User: A tryptophan, with its broad indole ring, sits on a strand in the site of interest on DNA primase from Pseudomonadota. I have that target, possibly a single domain of the enzyme, and a nanobody design, each numbered sequentially along its chain rather than by an antibody scheme.

Target: MPVDNSKLARWQSLDAAMVLKALADYAKEDQSYVPRLDTRSSRWHASAAGNDFEILCTGPKFWDDRANCGGGGALDLAMHLFGISFKKAARLLAERNL

Starting nanobody: DVQLVESGGGSVQAGGSLRLSCAASGRTIRNYLMAWFRQAPGKEREFVVAIAQIFGKTSYADSVKGRFTISVDNAKDTVYLQMNSLKPEDTAVYYCAADDSFNITSRGKFYWGLGTQVTVSS

The two are predicted to dock like this:
């Protein structure tokens, strides 16, 4: 299915924690996390496709605390969690009704 | 848009130190991915360090770990690069960069400064 610019723009703006919960096999917020720099930040333990992740989320932005890298938007997060191409990530988001 | 102006470059002998500054204007930099890149003559621009302030995280290229330190003064919208134990291999034009999207799939959205020359003589 072709991906249009309105879908790309929407996926770029989606909340990262919401996308993480929608995509991961398991996602649990770390209730002991106290954000120091942005009060909107949350920390999540998640697993996807047999891998475990520690993800910080603030709005659409995320940081992987184990891999020491980050990204922004639902496509970046899907590509990161599953190690898949942009095209596969777009298809996954569409299939998940995101 | 954000405008970036680097300063603090110069010439030093190997083993010396320099501190680069990157003054930002137009927008506050707190929500940006701020980074330093460098480019030596005849080489491609290479990553040096990035800071993601909203997460309190930094990522350093292996070649500079332990020698370079990035820091930020949000009141002045200024990013610093403290460079210690400089080597001739560190000779390059150093560029400050800013990315408000954190979007690794849109590599052309970085805002770039004009660069500052660092020369390390043996």
């Amino acid at each position: 299915m072709p991906v249009d610019n309105s879908k790309l723009a929407r996926w770029q703006s989606l909340d990262a924690a919401m996308v993480l919960k929608a995509l991961a096999d398991y996602a649990k917020e770390d209730q002991s996390y106290v954000p120091r720099l942005d009060t909107r930040s949350s920390r999540w333990h998640a697993s996807a496709a047999g891998n475990d992740f520690e993800i910080l989320c603030t709005g659409p932005k995320f940081w992987d605390d184990r891999a020491n890298c980050g990204g922004g938007g639902a496509l970046d997060l899907a590509m990161h969690l599953f190690g898949i191409s942009f095209k596969k990530a777009a298809r996954l988001l569409a299939e998940r009704n995101l | 848009d954000v405008q970036l102006v680097e300063s603090g470059g110069g010439s030093v002998q190997a083993g010396g130190s320099l501190r680069l500054s990157c003054a930002a204007s137009g927008r506050t930099i707190r929500n940006y991915l701020m980074a330093w890149f460098r480019q030596a003559p005849g080489k491609e621009r290479e990553f040096v360090v990035a800071i993601a302030q909203i997460f309190g995280k930094t990522s350093y290229a292996d070649s500079v770990k332990g020698r370079f330190t990035i820091s930020v003064d949000n009141a002045k919208d200024t990013v610093y690069l403290q460079m210690n134990s400089l080597k001739p291999e560190d000779t390059a034009v150093y560029y400050c960069a800013a990315d408000d999207s954190f979007n690794i799939t849109s590599r052309g959205k970085f805002y770039w400064g004009l660069g500052t020359q660092v020369t390390v003589s043996s």

What kind of evidence is there for comparing candidates?

Expert: All structures and all shifts in binding here come from computation, with nothing measured. Each candidate is made from the running best and compared with it. At first that is the starting design, which has no reliable placement on the target.

User: What does I54M in CDR2 do?

Expert: The modelled interface deteriorates. Methionine replaces the binder's branched Ile54 with a longer, more flexible hydrophobic chain, but neither version docks convincingly, so no contact explains the loss.

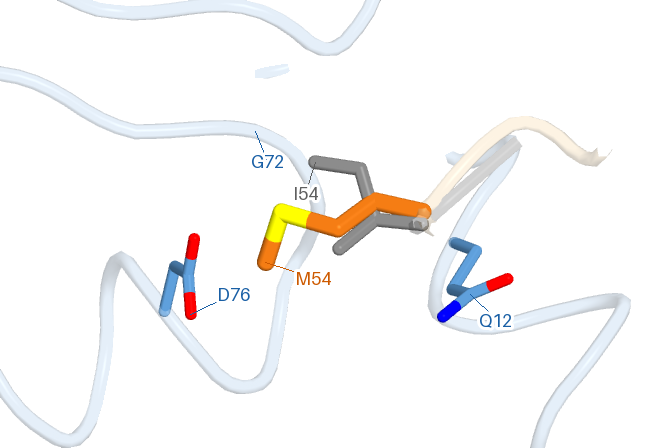
I54M near target Gln12, Gly72 and Asp76, with the old binder laid onto the new pose, the old side chain gray, the new one orange and target residues blue. Here and below, any dashes link polar atoms that lie close in one sampled model; a bond that most other predictions lack is treated as absent in the text.

User: And F55L, next door?

Expert: This candidate is predicted to bind more weakly. Leucine keeps binder position 55 hydrophobic while giving up the aromatic ring. Without a trustworthy pose, what that ring touches is unclear.

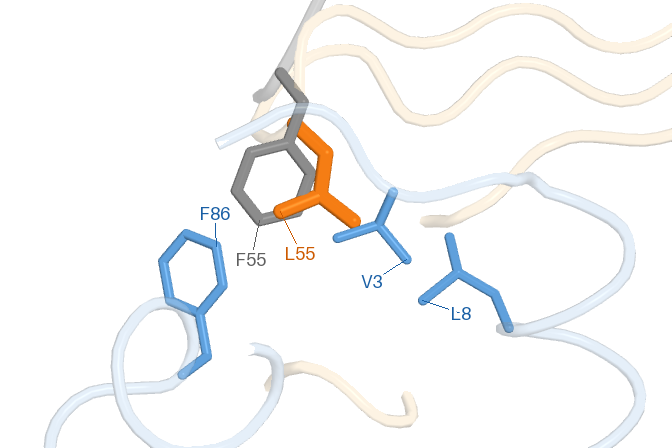
F55L with target Val3, Leu8 and Phe86, the old binder superimposed on the new pose.

User: What about I54Y together with D100S in CDR3?

Expert: Weaker binding is predicted for the pair. It adds a bulky ring to CDR2 and removes a negative charge from CDR3. The placement stays uncertain, and the two effects cannot be separated.

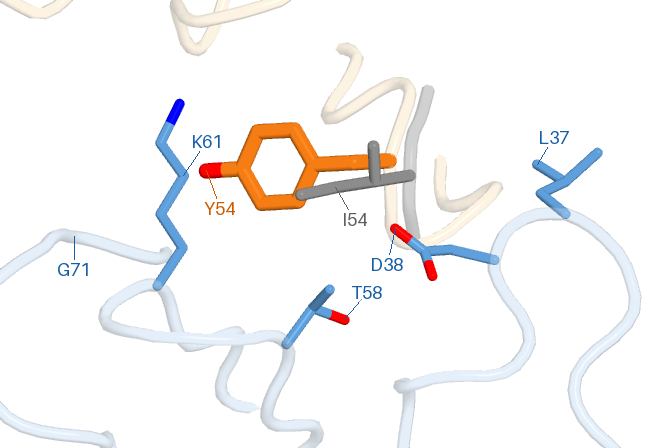
I54Y with target Leu37, Asp38, Thr58, Lys61 and Gly71.

User: How does F102M in CDR3 fare?

Expert: It makes the modelled interface deteriorate. The binder trades a flat, rigid ring for a flexible chain of similar hydrophobicity. Shape may therefore matter here, though there are no dependable contacts to confirm it.

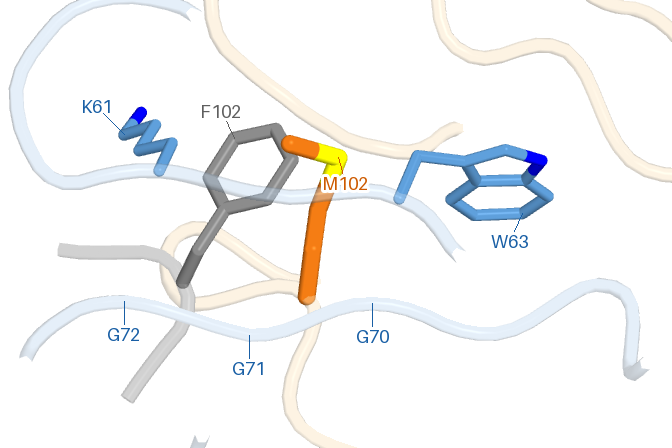
F102M with target Lys61, Trp63 and Gly70 to Gly72.

User: Suppose F55D is combined with D100S.

Expert: Binding is expected to weaken. CDR2 exchanges a hydrophobic ring for a carboxylate, which is costly to bury, while CDR3 loses a carboxylate. The docking is too uncertain to blame either substitution.

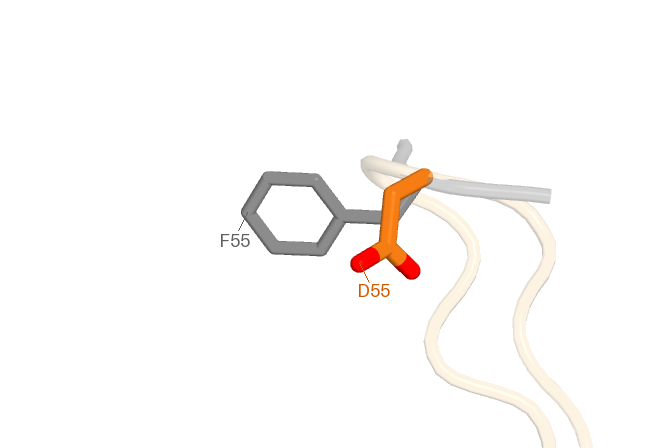
F55D, with the old binder laid onto the new pose and no target residue near enough to draw.

User: What happens with A52P in CDR2 plus F102Y?

Expert: The modelled interface deteriorates with these two. Proline restricts the binder's backbone, and tyrosine adds a hydroxyl to the CDR3 ring. No credible pose shows whether either is responsible.

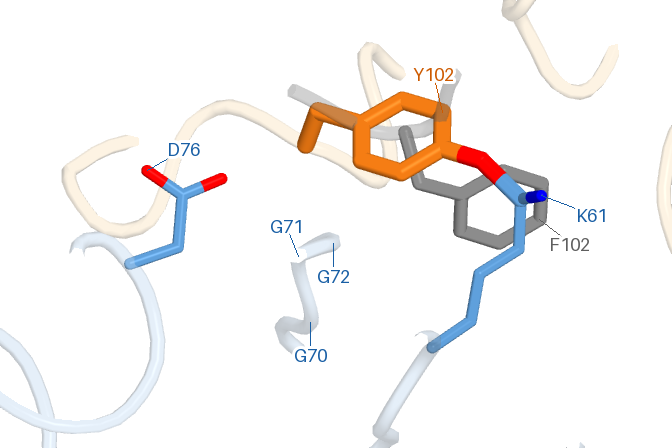
F102Y with target Lys61, Gly70 to Gly72 and Asp76.

User: And I54Y paired with S101D in CDR3?

Expert: The prediction is weaker binding, still without a settled pose to explain it. Both candidates carrying binder Tyr54 lose, but each has a second substitution, here an added negative charge, so tyrosine is never judged alone. The starting design remains the running best.

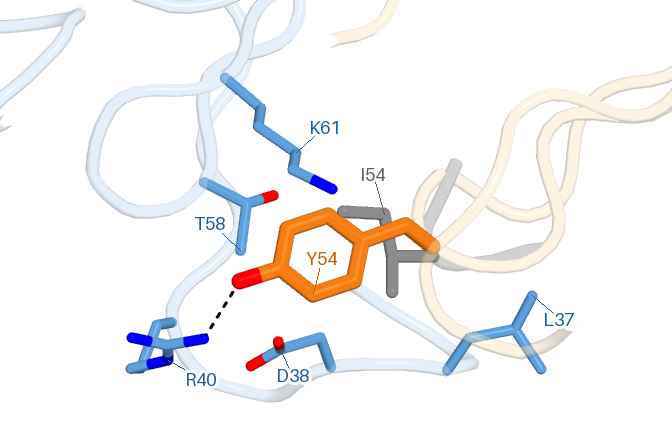
I54Y with target Leu37, Asp38, Arg40, Thr58 and Lys61.

User: What do D100L and F102W do together in CDR3?

Expert: The modelled interface improves, and this candidate becomes the running best. A well-defined pose now appears. Binder Trp102 rests against target Lys61 and Gly71, and its backbone hydrogen-bonds to the backbone of target Gly72. Binder Leu100 makes a backbone hydrogen bond to target Lys61.

Glycines leave a strand's surface exposed, and lysine has a long hydrocarbon stem, so a broad indole plausibly covers this patch better than phenylalanine, methionine or tyrosine. The substitutions arrive together, however, so neither gets sole credit.

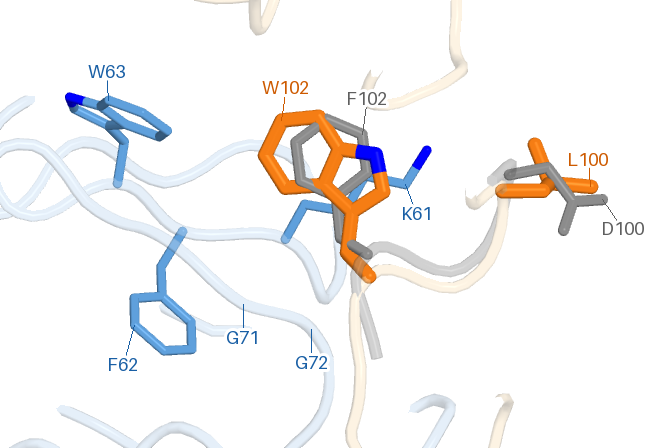
F102W and D100L with target Lys61, Phe62, Trp63, Gly71 and Gly72.

User: From there, what about A52S with I104R in CDR3?

Expert: This candidate is predicted to bind far more weakly, and its placement becomes unreliable. In the running best, binder Ala52 lies against the site's tryptophan, target Trp63, while binder Ile104 just grazes target Asp76. Arginine might seem a natural partner for that aspartate, but no dependable salt bridge emerges. Either a hydroxyl beside the indole or the long charged chain could be the trouble.

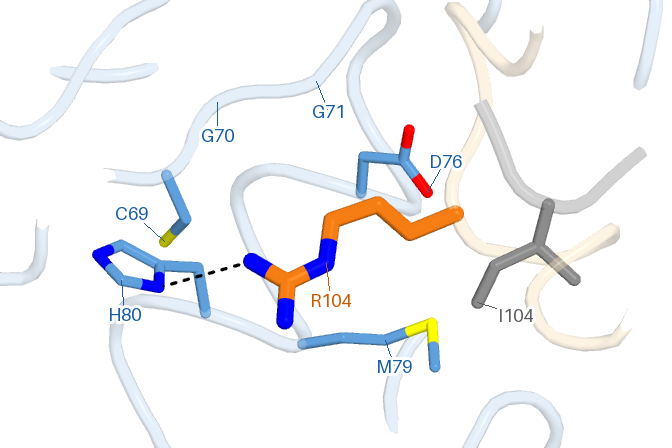
I104R with target Cys69, Gly70, Gly71, Asp76, Met79 and His80.

User: How about Q53W in CDR2 with I104F?

Expert: Predicted binding weakens, and the pose is again uncertain. Beforehand, binder Gln53 only brushes target Leu37, as binder Ile104 does target Asp76. Such light contact need not mean there is room for a large ring, though which ring is at fault remains open.

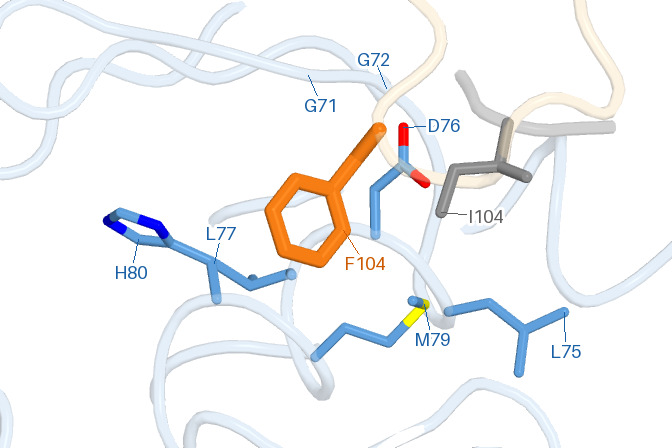
I104F laid onto the earlier design's pose, with target Gly71, Gly72, Leu75, Asp76, Met79 and His80.

User: What comes of N103S and T105I, both in CDR3?

Expert: Tighter binding is predicted, and both carry forward. Binder Asn103 leans on target Gln12 and hydrogen-bonds to it, whereas the shorter Ser103 bonds to target Asp76. Binder Thr105 has no consistent partner, but Ile105 nestles against target Leu75, Met79 and Phe86. Covering that hydrophobic helical patch with a nonpolar side chain is an appealing explanation, although the serine may contribute too.

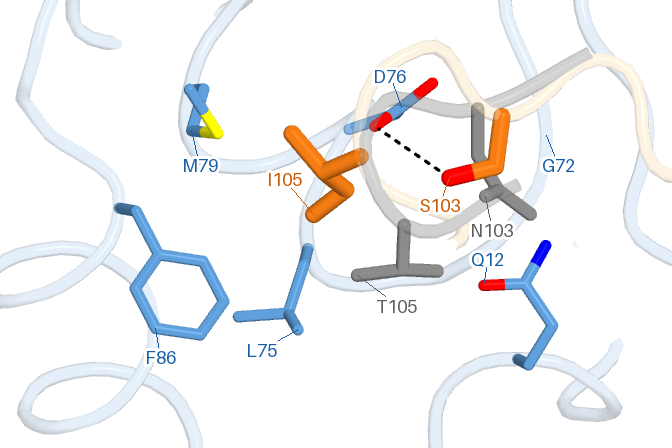
T105I and N103S with target Gln12, Gly72, Leu75, Asp76, Met79 and Phe86.

User: What is the effect of D99S in CDR3?

Expert: It improves the modelled interface and joins the running best. Neither aspartate nor serine at binder position 99 keeps in contact with the target, so direct contacts do not explain the gain. Elsewhere, binder Phe55 now touches target Ser41, and binder Ser103 gains a hydrogen bond to target Gln12. Removing the charge may let the loops settle differently.

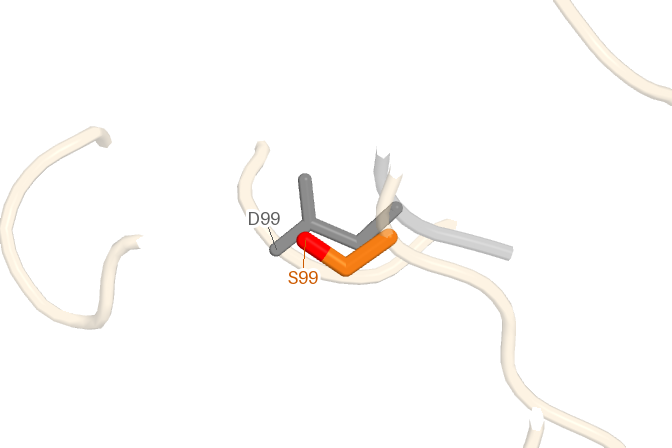
D99S, with no target residue close enough to be drawn.

User: And S101L combined with S103E?

Expert: The modelled interface deteriorates sharply, leaving no reliable pose. Binder Ser101 sits in glancing contact with target Gln12, Lys61 and Gly72, and binder Ser103 hydrogen-bonds to that glutamine. Leucine may crowd a narrow space, or glutamate may bring negative charge too close to target Asp76. Both serines stay.

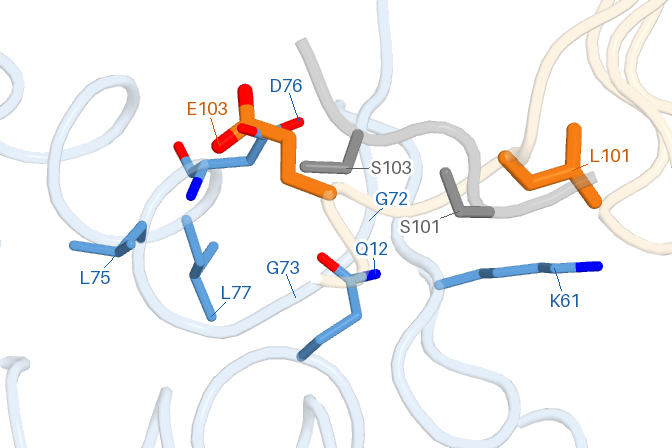
S101L and S103E laid onto the earlier design's pose, with target Gln12, Lys61, Gly72, Leu75 and Asp76.

User: What does R30I do in CDR1?

Expert: The nanobody is predicted to bind more weakly. Its Arg30 hydrogen-bonds to the backbone of Leu37 in a target loop, while Ile30 simply lies against that leucine. The nonpolar contact apparently fails to make up for the lost bond or charge, so arginine is kept.

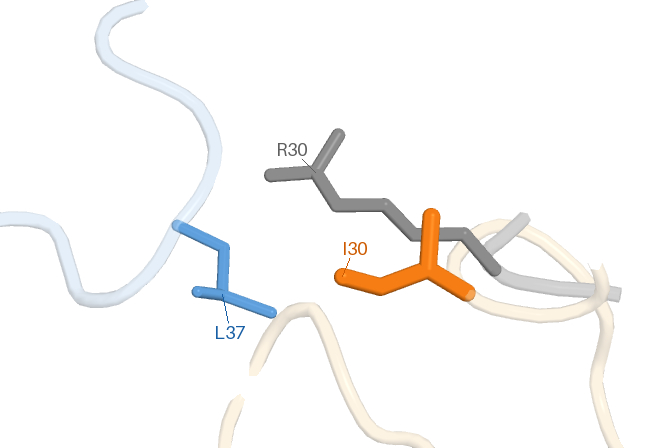
R30I with target Leu37.

User: How does F55Y compare?

Expert: Predicted binding is much weaker, and the candidate no longer docks convincingly. Binder Phe55 is surrounded by target Ser41 and the strand residues Leu56, Cys57, Thr58, Lys61, Phe62 and Trp63. Tyrosine adds only a hydroxyl, but in such close quarters that group may lack room or a hydrogen-bond partner.

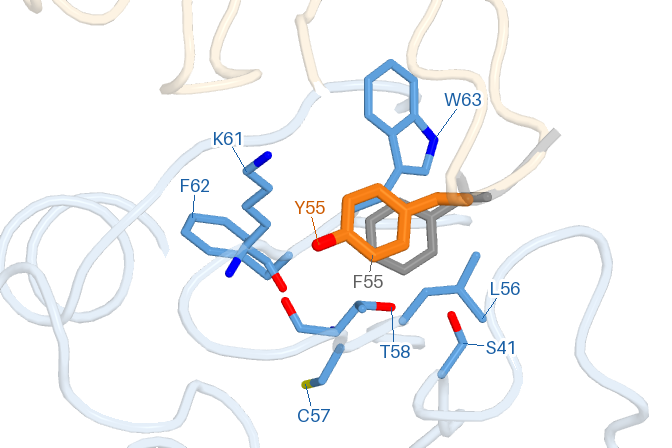
F55Y laid onto the earlier design's pose, with target Ser41, Leu56 to Thr58 and Lys61 to Trp63.

User: What about L100D, which restores the starting residue?

Expert: The modelled interface improves, making this the running best. Binder Asp100 keeps the backbone hydrogen bond to target Lys61 that leucine makes, while binder Phe55 loses its contact with target Ser41. These contacts do not account for the gain, though a carboxylate may suit the nearby lysine or the solvent better. In hindsight, this points toward F102W as the useful half of the earlier pair, although the surrounding sequence now differs.

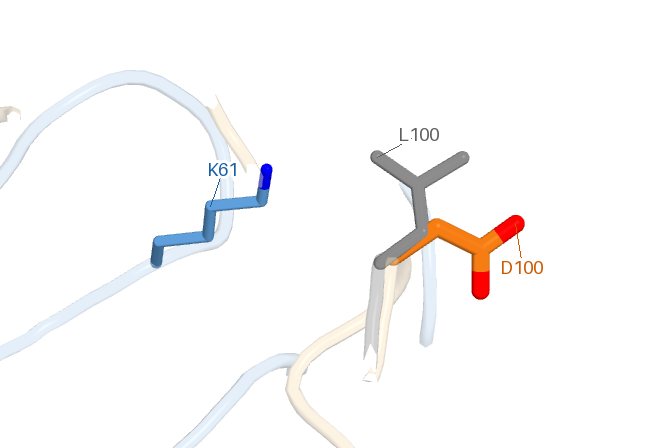
L100D with target Lys61.

User: And F55L on this background?

Expert: A large drop in predicted binding follows, and the pose becomes uncertain. Binder Phe55 fits against target Leu56 to Thr58 and Lys61 to Trp63, a surface that the smaller, nonplanar leucine probably cannot fill. Since tyrosine also loses, the position seems to need both the shape of a phenyl ring and its nonpolar edge.

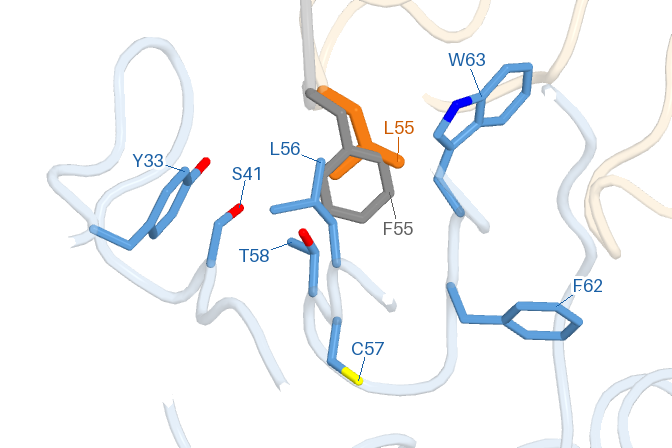
F55L with target Tyr33, Ser41, Leu56, Cys57, Thr58, Phe62 and Trp63.

User: Which design comes out best overall?

Expert: It is the candidate carrying D99S, F102W, N103S and T105I, with position 100 back at aspartate. It is predicted to bind far more tightly than the start, and its interface is modelled with confidence.

Its sequence: DVQLVESGGGSVQAGGSLRLSCAASGRTIRNYLMAWFRQAPGKEREFVVAIAQIFGKTSYADSVKGRFTISVDNAKDTVYLQMNSLKPEDTAVYYCAASDSWSIISRGKFYWGLGTQVTVSS

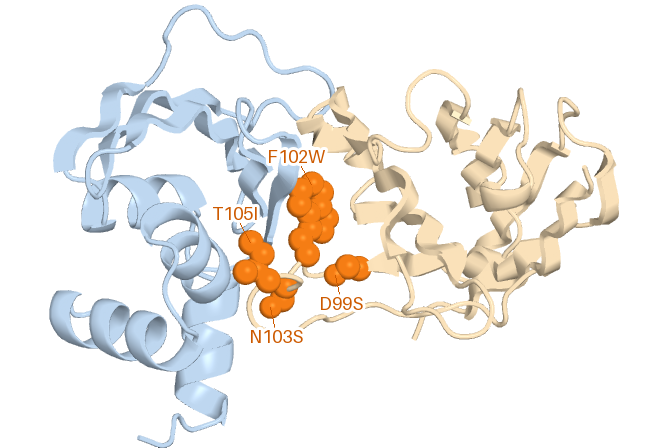
The whole final complex, with the target pale blue, the binder pale orange and the side chains that differ from the start as orange spheres.

User: What does this target want from a binder?

Expert: The predictions favor aromatic anchors on the target's strands: binder Phe55 beside target Leu56 and Trp63, and binder Trp102 against target Lys61 and Gly71. Binder Ala52, Lys57 and Ser59 also gather around target Trp63, with Lys57 forming a salt bridge to target Asp65. Binder Ile54 adds hydrophobic contact with target Thr58 and Lys61.

Toward the helices, they favor small polar side chains alongside a hydrophobic one. Binder Ser101 and Ser103 hydrogen-bond to target Gln12, the former through backbone. Binder Ile104, Ile105 and Ser106 make backbone hydrogen bonds to target Asp76, with Ile105 also covering target Met79. Elsewhere in the binder, arginine is preferred to isoleucine at 30, serine to aspartate at 99, and aspartate to leucine at 100.

The predictions argue most clearly against replacing binder Phe55, even with tyrosine or leucine. More tentatively, because those substitutions come in pairs, they disfavor replacing the binder's small, nonpolar Ala52 or putting bulkier or charged side chains at its positions 101, 103 and 104.